# Fitting a minibinder to a helical surface

How can a small protein cover an oily surface while accommodating the charges around it? Nonpolar side chains gain from leaving water, whereas charged groups pay for burial unless they find a partner. Our target, a putative metal dependent phosphohydrolase from Gammaproteobacteria, presents both kinds to a 64-residue minibinder.

Target sequence: MERIAAHPGNPIGNIVELWEEQEIGVTKEAKLLKVIDRLLPFLHNMTSEGQAWRDNGIHKAQVLNMHQFIEKESPEIFSWFVIQLEYAVEQGWLKA

Starting binder: DSDLYTILKFKISRIAKLAKEVSKKNKKKPSDIAKDLFKPFLRSFGNPELKKEVIEIFKEALKQ

Here is the predicted structure of the unmutated complex.
Amino acid sequence: MERIAAHPGNPIGNIVELWEEQEIGVTKEAKLLKVIDRLLPFLHNMTSEGQAWRDNGIHKAQVLNMHQFIEKESPEIFSWFVIQLEYAVEQGWLKA
Amino acid sequence: DSDLYTILKFKISRIAKLAKEVSKKNKKKPSDIAKDLFKPFLRSFGNPELKKEVIEIFKEALKQ
């Protein structure tokens, strides 16, 4: 959606709109960074055939709980994560 | 925020490479893990110029 509020005679309105767009974008990317920081260790465990999970008897629910916040941030990334989580259970890397 | 975007780009490259590694090692569903993550990440960005950079980062990481 385009927001056209700026005219040559309204420099303050244009500045406020730019600040709002930057704040929204930064907030969204900051939340995404938190998602990435959580997913990196998960994927690392996937590349080692769940060795740390197997060594510590980790259950699916424990990993799901650590990632639950992702559902609100990005339902699509969370859906992808659940698919990977189920795969890990199928492989025996996580206890059901 | 230039520092935030620099950190994001670096970690996006890391996560794309790691997802590709998972795809290679998880032979039951090897090839879709990294590609399936690509679209949701792109949709999560609000900055169009950053989106363009992320596309290139993902493409480069997935080539390897």

Every structure and every change in binding here is a prediction, not a measurement. Each candidate is made from the incumbent, the best design so far, and compared with it.

## The loop after helix 2 and the face of helix 1

Would you expect F to Y at binder position 45 to destabilise the complex? Yes, it is predicted to be far less stable. In the starting binder, loop residue F45 rests against target E29 and L32; with tyrosine, no reliable binding arrangement emerges. The added hydroxyl may be costly to bury there.

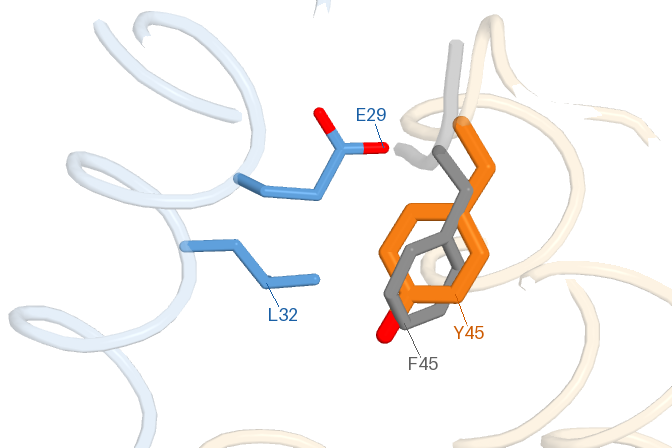
F to Y at position 45, overlaid on the incumbent's pose, with the old side chain gray, the new one orange, and target E29 and L32 blue. Only one of the repeated predictions is pictured each time, with dashes for its possible hydrogen bonds; the description keeps to bonds found in a majority of the models.

Can a candidate with L to I at position 4 out-bind the incumbent? No, the prediction is roughly a tie. This helix 1 residue keeps target E29 and A30 but loses L33. Binder G46 and N47 lose their backbone hydrogen bonds to target E29, perhaps offset by extra packing from binder L8 and K11. We keep leucine.

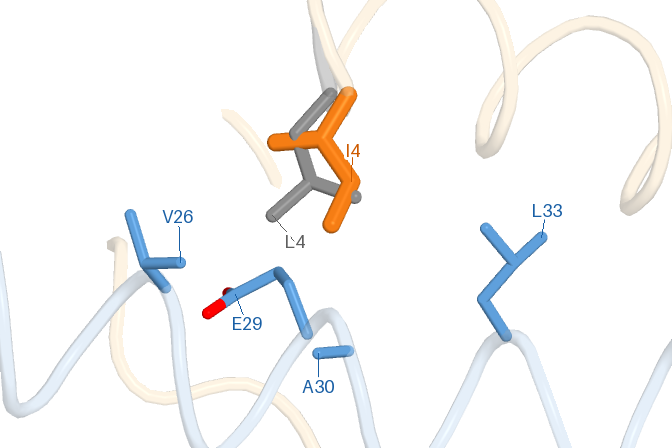
L to I at position 4, beside target E29, A30 and L33.

What happens to affinity with L to F at position 8, L to I at 18 and K to N at 25? Predicted affinity falls sharply. Originally, L8 meets target E29 and L33, L18 meets target L43 and H44, and K25 hydrogen-bonds to target T47's backbone. The candidate has no dependable placement, and we cannot single out a culprit.

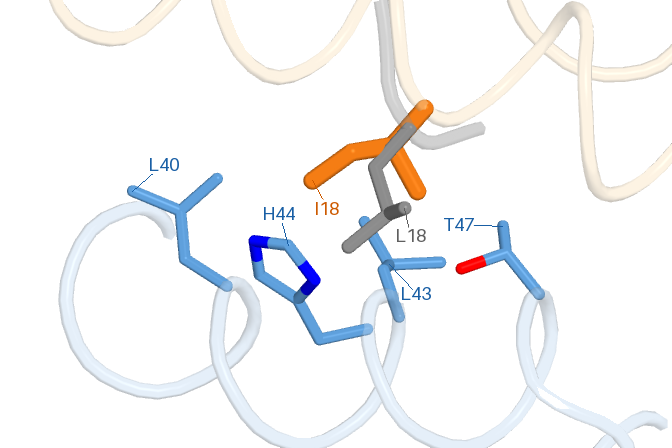
L to I at position 18, among target L40, L43, H44 and T47.

Should K to T at position 25 with F to K at 45 destabilise the complex? Yes, severely, according to the prediction, which leaves the binder's placement uncertain. Threonine may be too short to reach target T47, while lysine would bring charge to where phenylalanine covers target L32.

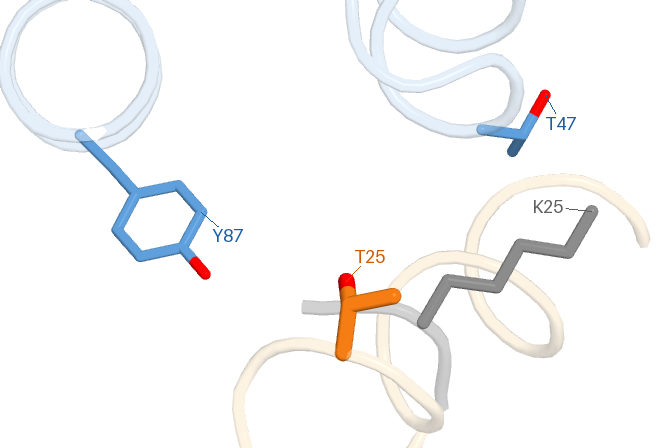
K to T at position 25, overlaid on the incumbent's pose near target T47 and Y87.

## Helix 2 and the binder's loops

Can K in place of F at position 41 out-bind the incumbent, still our starting design? No, it is predicted to fall far short. F41 sits against target L32, I36 and I77, and the lysine version finds no convincing fit. Burying a charge among these hydrocarbons is a likely cause.

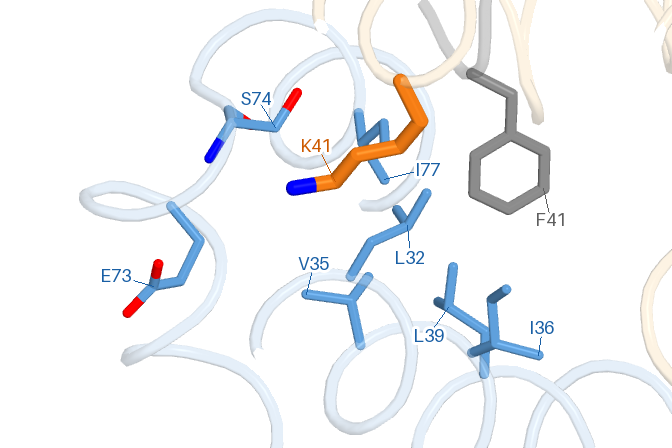
F to K at position 41, overlaid on the incumbent's pose by target L32, I36 and I77.

How does affinity respond to F to I at position 45? Predicted affinity rises greatly, giving us a new incumbent. Isoleucine keeps target L32 and leaves E29. Elsewhere, binder L8 reaches target L32, binder D36 meets target W80, and binder R43 gains a backbone hydrogen bond to target K28. A smaller, still nonpolar side chain may let the surfaces settle together.

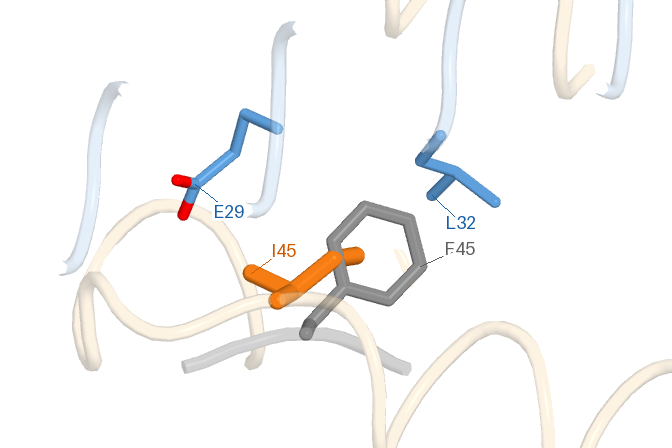
F to I at position 45, next to target E29 and L32.

Would you expect F to Y at position 41, I to V at 45 and G to Y at 46 to destabilise the complex? Yes, the computed loss is large, with no trustworthy pose. Y41 would bring a hydroxyl into nonpolar surroundings, V45 offers target L32 less surface, and replacing glycine may distort the backbone that bonds to target E29.

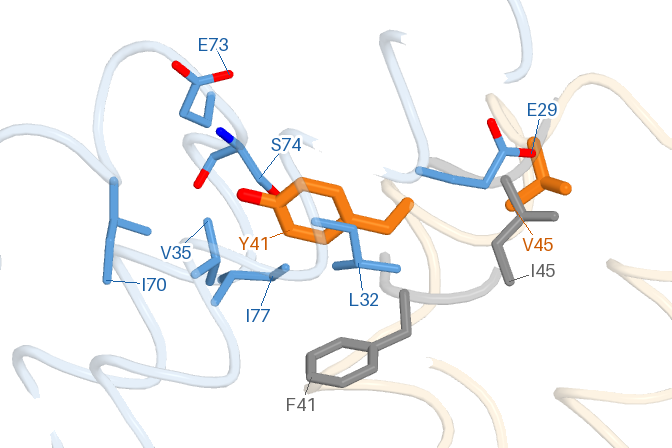
F to Y at position 41 and I to V at 45, overlaid on the incumbent's pose near target E29, L32 and I77.

Can the candidate with D to S at position 1 bind more tightly? No, it is predicted to tie. Neither residue makes lasting contact with the target, so the charge probably matters little, and aspartate stays.

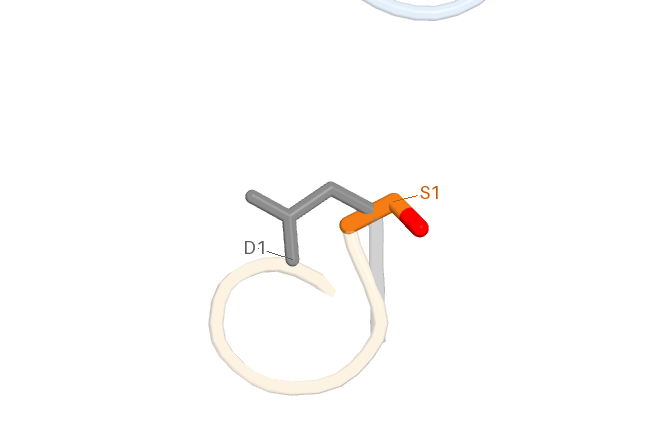
D to S at position 1, with no target residue near enough to draw.

What happens to affinity with R to E at position 14 and S to E at 44? Predicted affinity rises, and both mutations carry forward. R14 only grazes target L40 and H44, whereas E14 lies against L40. Binder E44 retains target L32 and adds S74, though binder K11 loses packing against target D37. Glutamate's carbon stem can pack too, but either mutation could supply the gain.

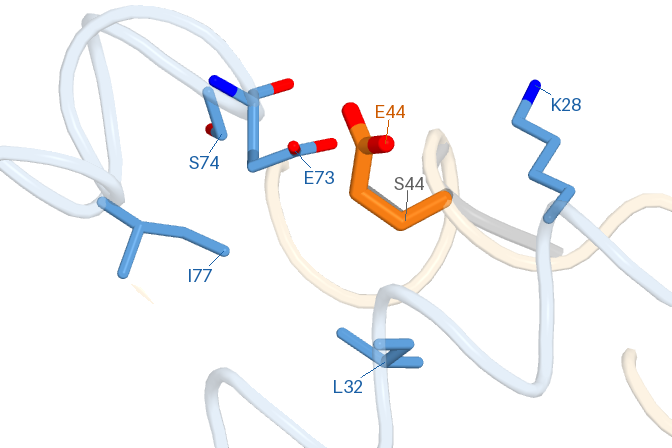
S to E at position 44, near target L32, S74 and I77.

## Along both helices

Are L to T at position 8 and K to R at 25 likely to destabilise the complex? Yes, predicted stability drops steeply. L8 covers target E29, L32 and L33, while T8 merely brushes L33 and I36, and binder L4 and Y5 lose target E29. At 25, arginine trades packing against target Y87 for packing and a hydrogen bond at T47. Lost nonpolar cover is a plausible cause, though not an isolated one.

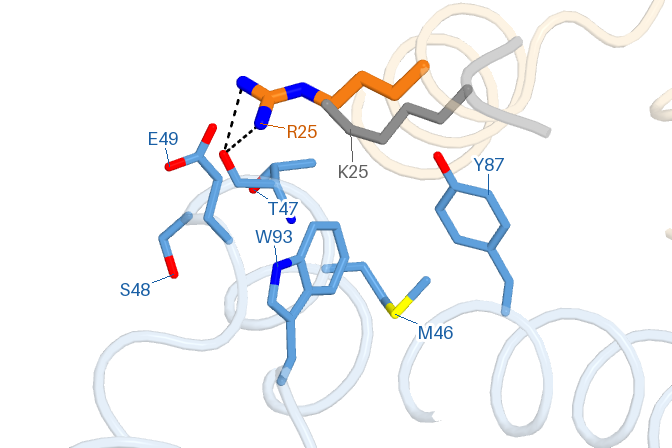
K to R at position 25, among target M46, T47 and Y87.

Can S to E at position 13, K to M at 29 and F to V at 41 together beat the incumbent? Yes, predicted binding improves, and this candidate takes over. Position 13 stays off the interface. M29 reaches target Y87, where lysine had no steady contact. V41 only skims target L32 and I77, giving up phenylalanine's broad packing, while binder L18, V22 and I33 gain contacts. The ring is evidently dispensable here, but we cannot say that removing it helps.

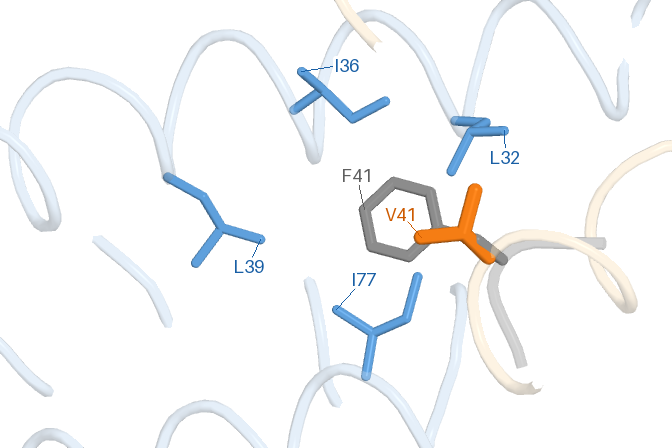
F to V at position 41, facing target L32, I36, L39 and I77.

Where does affinity go with L to Y at position 4, E to F at 44 and L to I at 50? Predicted affinity falls. Y4 adds hydrogen bonds to the target backbone at E29 and A30, and F44 spreads across more of the target. However, the hydrogen bonds from binder E44 to target S74 and binder R43 to target K28 vanish, as does position 50's faint touch on target E29. More contact need not mean a better fit.

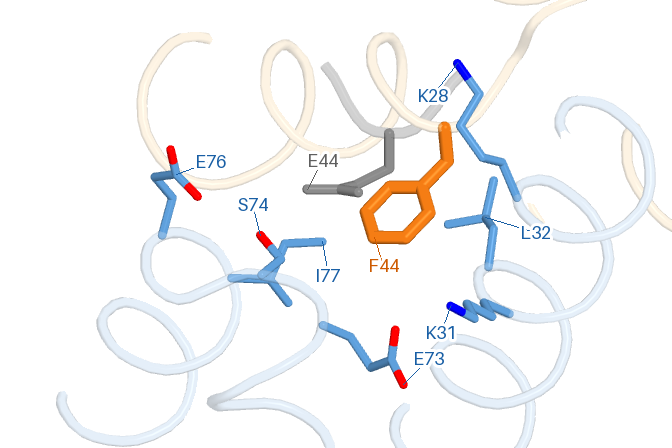
E to F at position 44, among target K28, L32, S74 and I77.

Would K to L at position 11 with I to E at 12 destabilise the complex? Yes, the prediction is far worse, with no settled binding geometry. Leucine cannot replace K11's salt bridge to target D37, and glutamate would put a charge where I12 meets target I36. Either could do the damage.

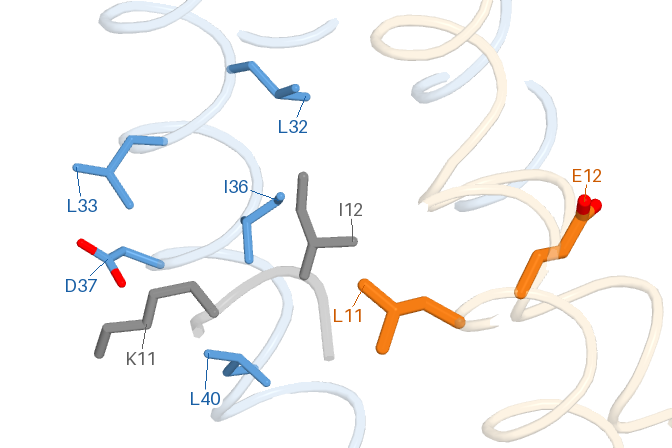
K to L at position 11 and I to E at 12, overlaid on the incumbent's pose by target I36 and D37.

## Helix 1 and the loop that follows

Can the candidate with E to D at position 21 out-bind the incumbent? No, they are predicted to be about level. Both acids touch target T47, so side-chain length seems to matter little, and glutamate remains.

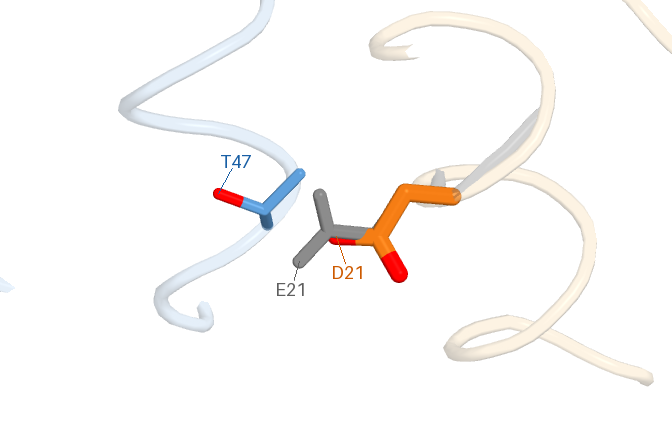
E to D at position 21, beside target T47.

What does I to V at position 15 do to affinity? Predicted affinity holds steady. Valine keeps target I36, L40 and L43 but no longer reaches L39, while neighbouring contacts reshuffle. The remaining packing apparently suffices, but a tie leaves isoleucine in place.

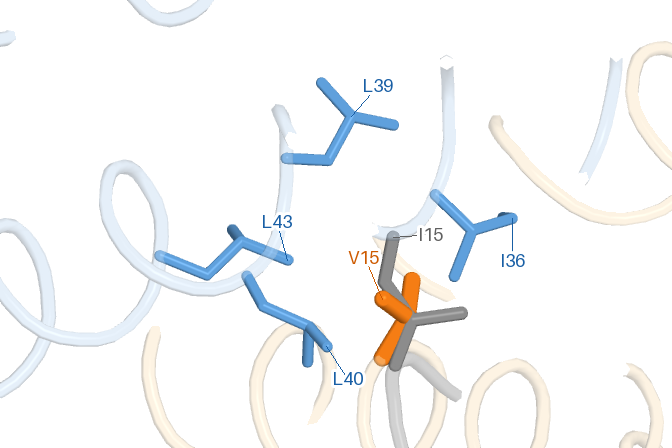
I to V at position 15, facing target I36, L39, L40 and L43.

Would you expect Y to W at position 5, N to E at 26 and R to Q at 43 to destabilise the complex? Yes, it is predicted to be much less stable and has no reliable pose. In the incumbent, Y5 touches target E29, N26 hydrogen-bonds to target Y87 and the M46 backbone, and R43 forms a salt bridge with target E76. Glutamate lacks asparagine's hydrogen-bond donor, which is one possible explanation.

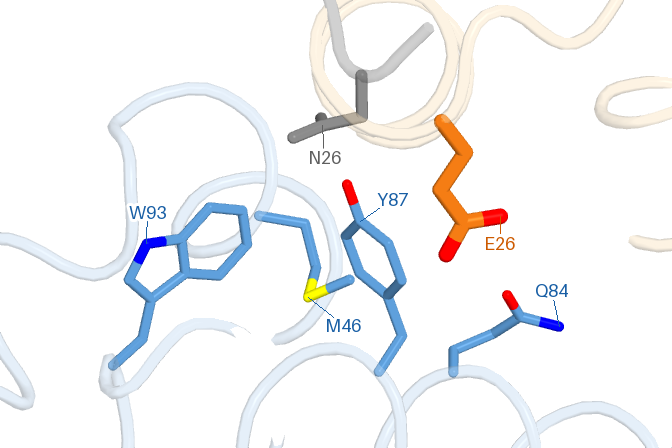
N to E at position 26, overlaid on the incumbent's pose near target M46 and Y87.

## Around target E29, S74 and E76

Can L to V at position 8 deliver tighter binding? No, the computed result is about even, so leucine stays. Valine keeps target E29 but lets go of L32 and L33. This tempers our reading of the similarly sized threonine: its polarity, or the accompanying R25, may matter more than lost bulk.

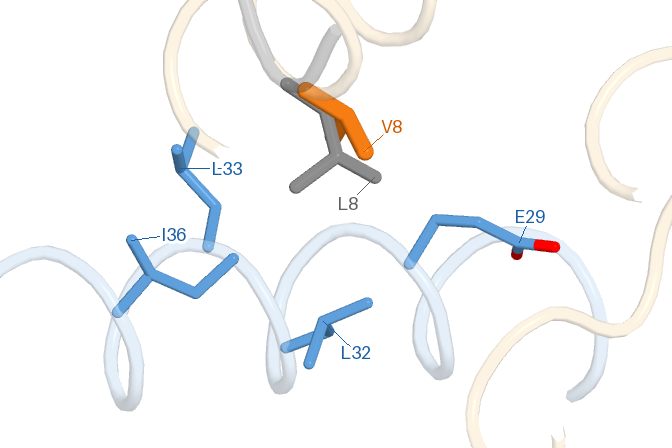
L to V at position 8, near target E29, L32, L33 and I36.

What happens to affinity with Y to G at position 5 and R to W at 43? Predicted affinity barely moves, and neither is adopted. Glycine loses target E29; tryptophan loses the salt bridge to target E76 but preserves the backbone hydrogen bond to target K28. Neither original side chain seems essential, which increases our suspicion of N to E at position 26.

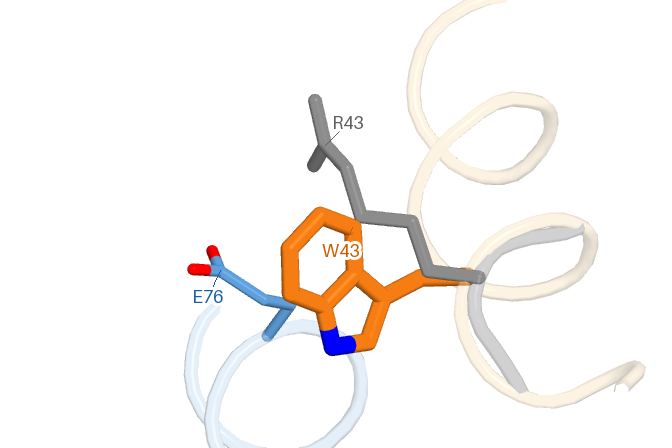
R to W at position 43, beside target E76.

Should A to I at position 19 with E to A at 44 destabilise the complex? Yes, predicted stability declines. A19 hardly reaches target L43, while I19 presses against L43 and W80, and binder L18 and V22 lose some packing. A44 keeps target L32 but loses the S74 hydrogen bond. Crowding at 19 or that missing bond could be responsible.

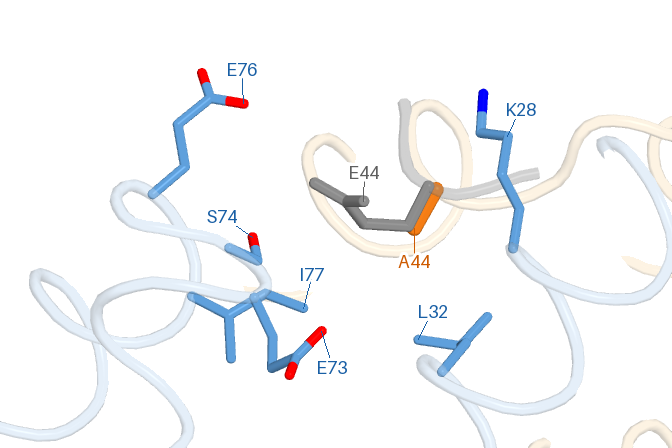
E to A at position 44, near target L32, S74 and I77.

## The whole interface

The best design combines F to I at position 45, R to E at 14, S to E at 44, S to E at 13, K to M at 29 and F to V at 41. It is predicted to bind far better than the start, with a confidently modelled interface.

Its sequence: DSDLYTILKFKIEEIAKLAKEVSKKNKKMPSDIAKDLFKPVLREIGNPELKKEVIEIFKEALKQ

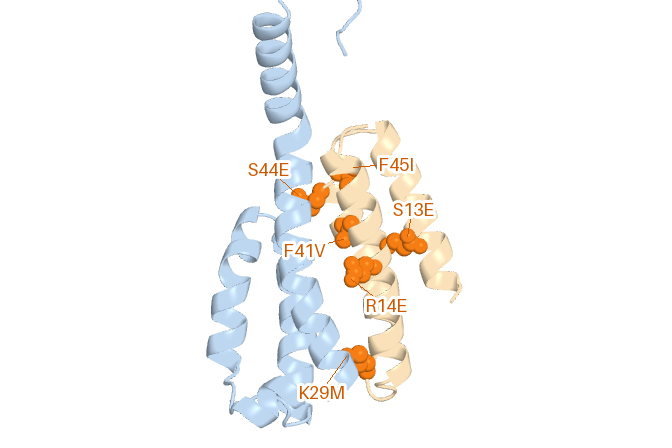
The final complex, with the target pale blue, the binder pale orange and side chains that differ from the start as orange spheres.

So what does this target want? The predictions favor a nonpolar stripe on binder helix 1, at positions 4, 8, 12, 15, 18 and 22, running from target L33 to M46. Isoleucine at 4 and valine at 8 or 15 are each tolerated. On helix 2, binder I33, L37 and P40 cover target W80 and I77. The clearest single preference is isoleucine at 45, against target L32.

Around that core, the favored design pairs binder K11 with target D37, N26 with target M46 and Y87, and E44 with target S74, while the binder's G46 and N47 backbone bonds to target E29. Support for binder E14, M29, V41 and E44 comes only from combined mutations, and positions 1, 5, 21 and 43 appear more permissive.

The predictions argue directly against tyrosine at 45 and lysine at 41. More tentatively, they discourage polar groups at 8 or 12 and the loss of side-chain hydrogen bonds at 26 or 44.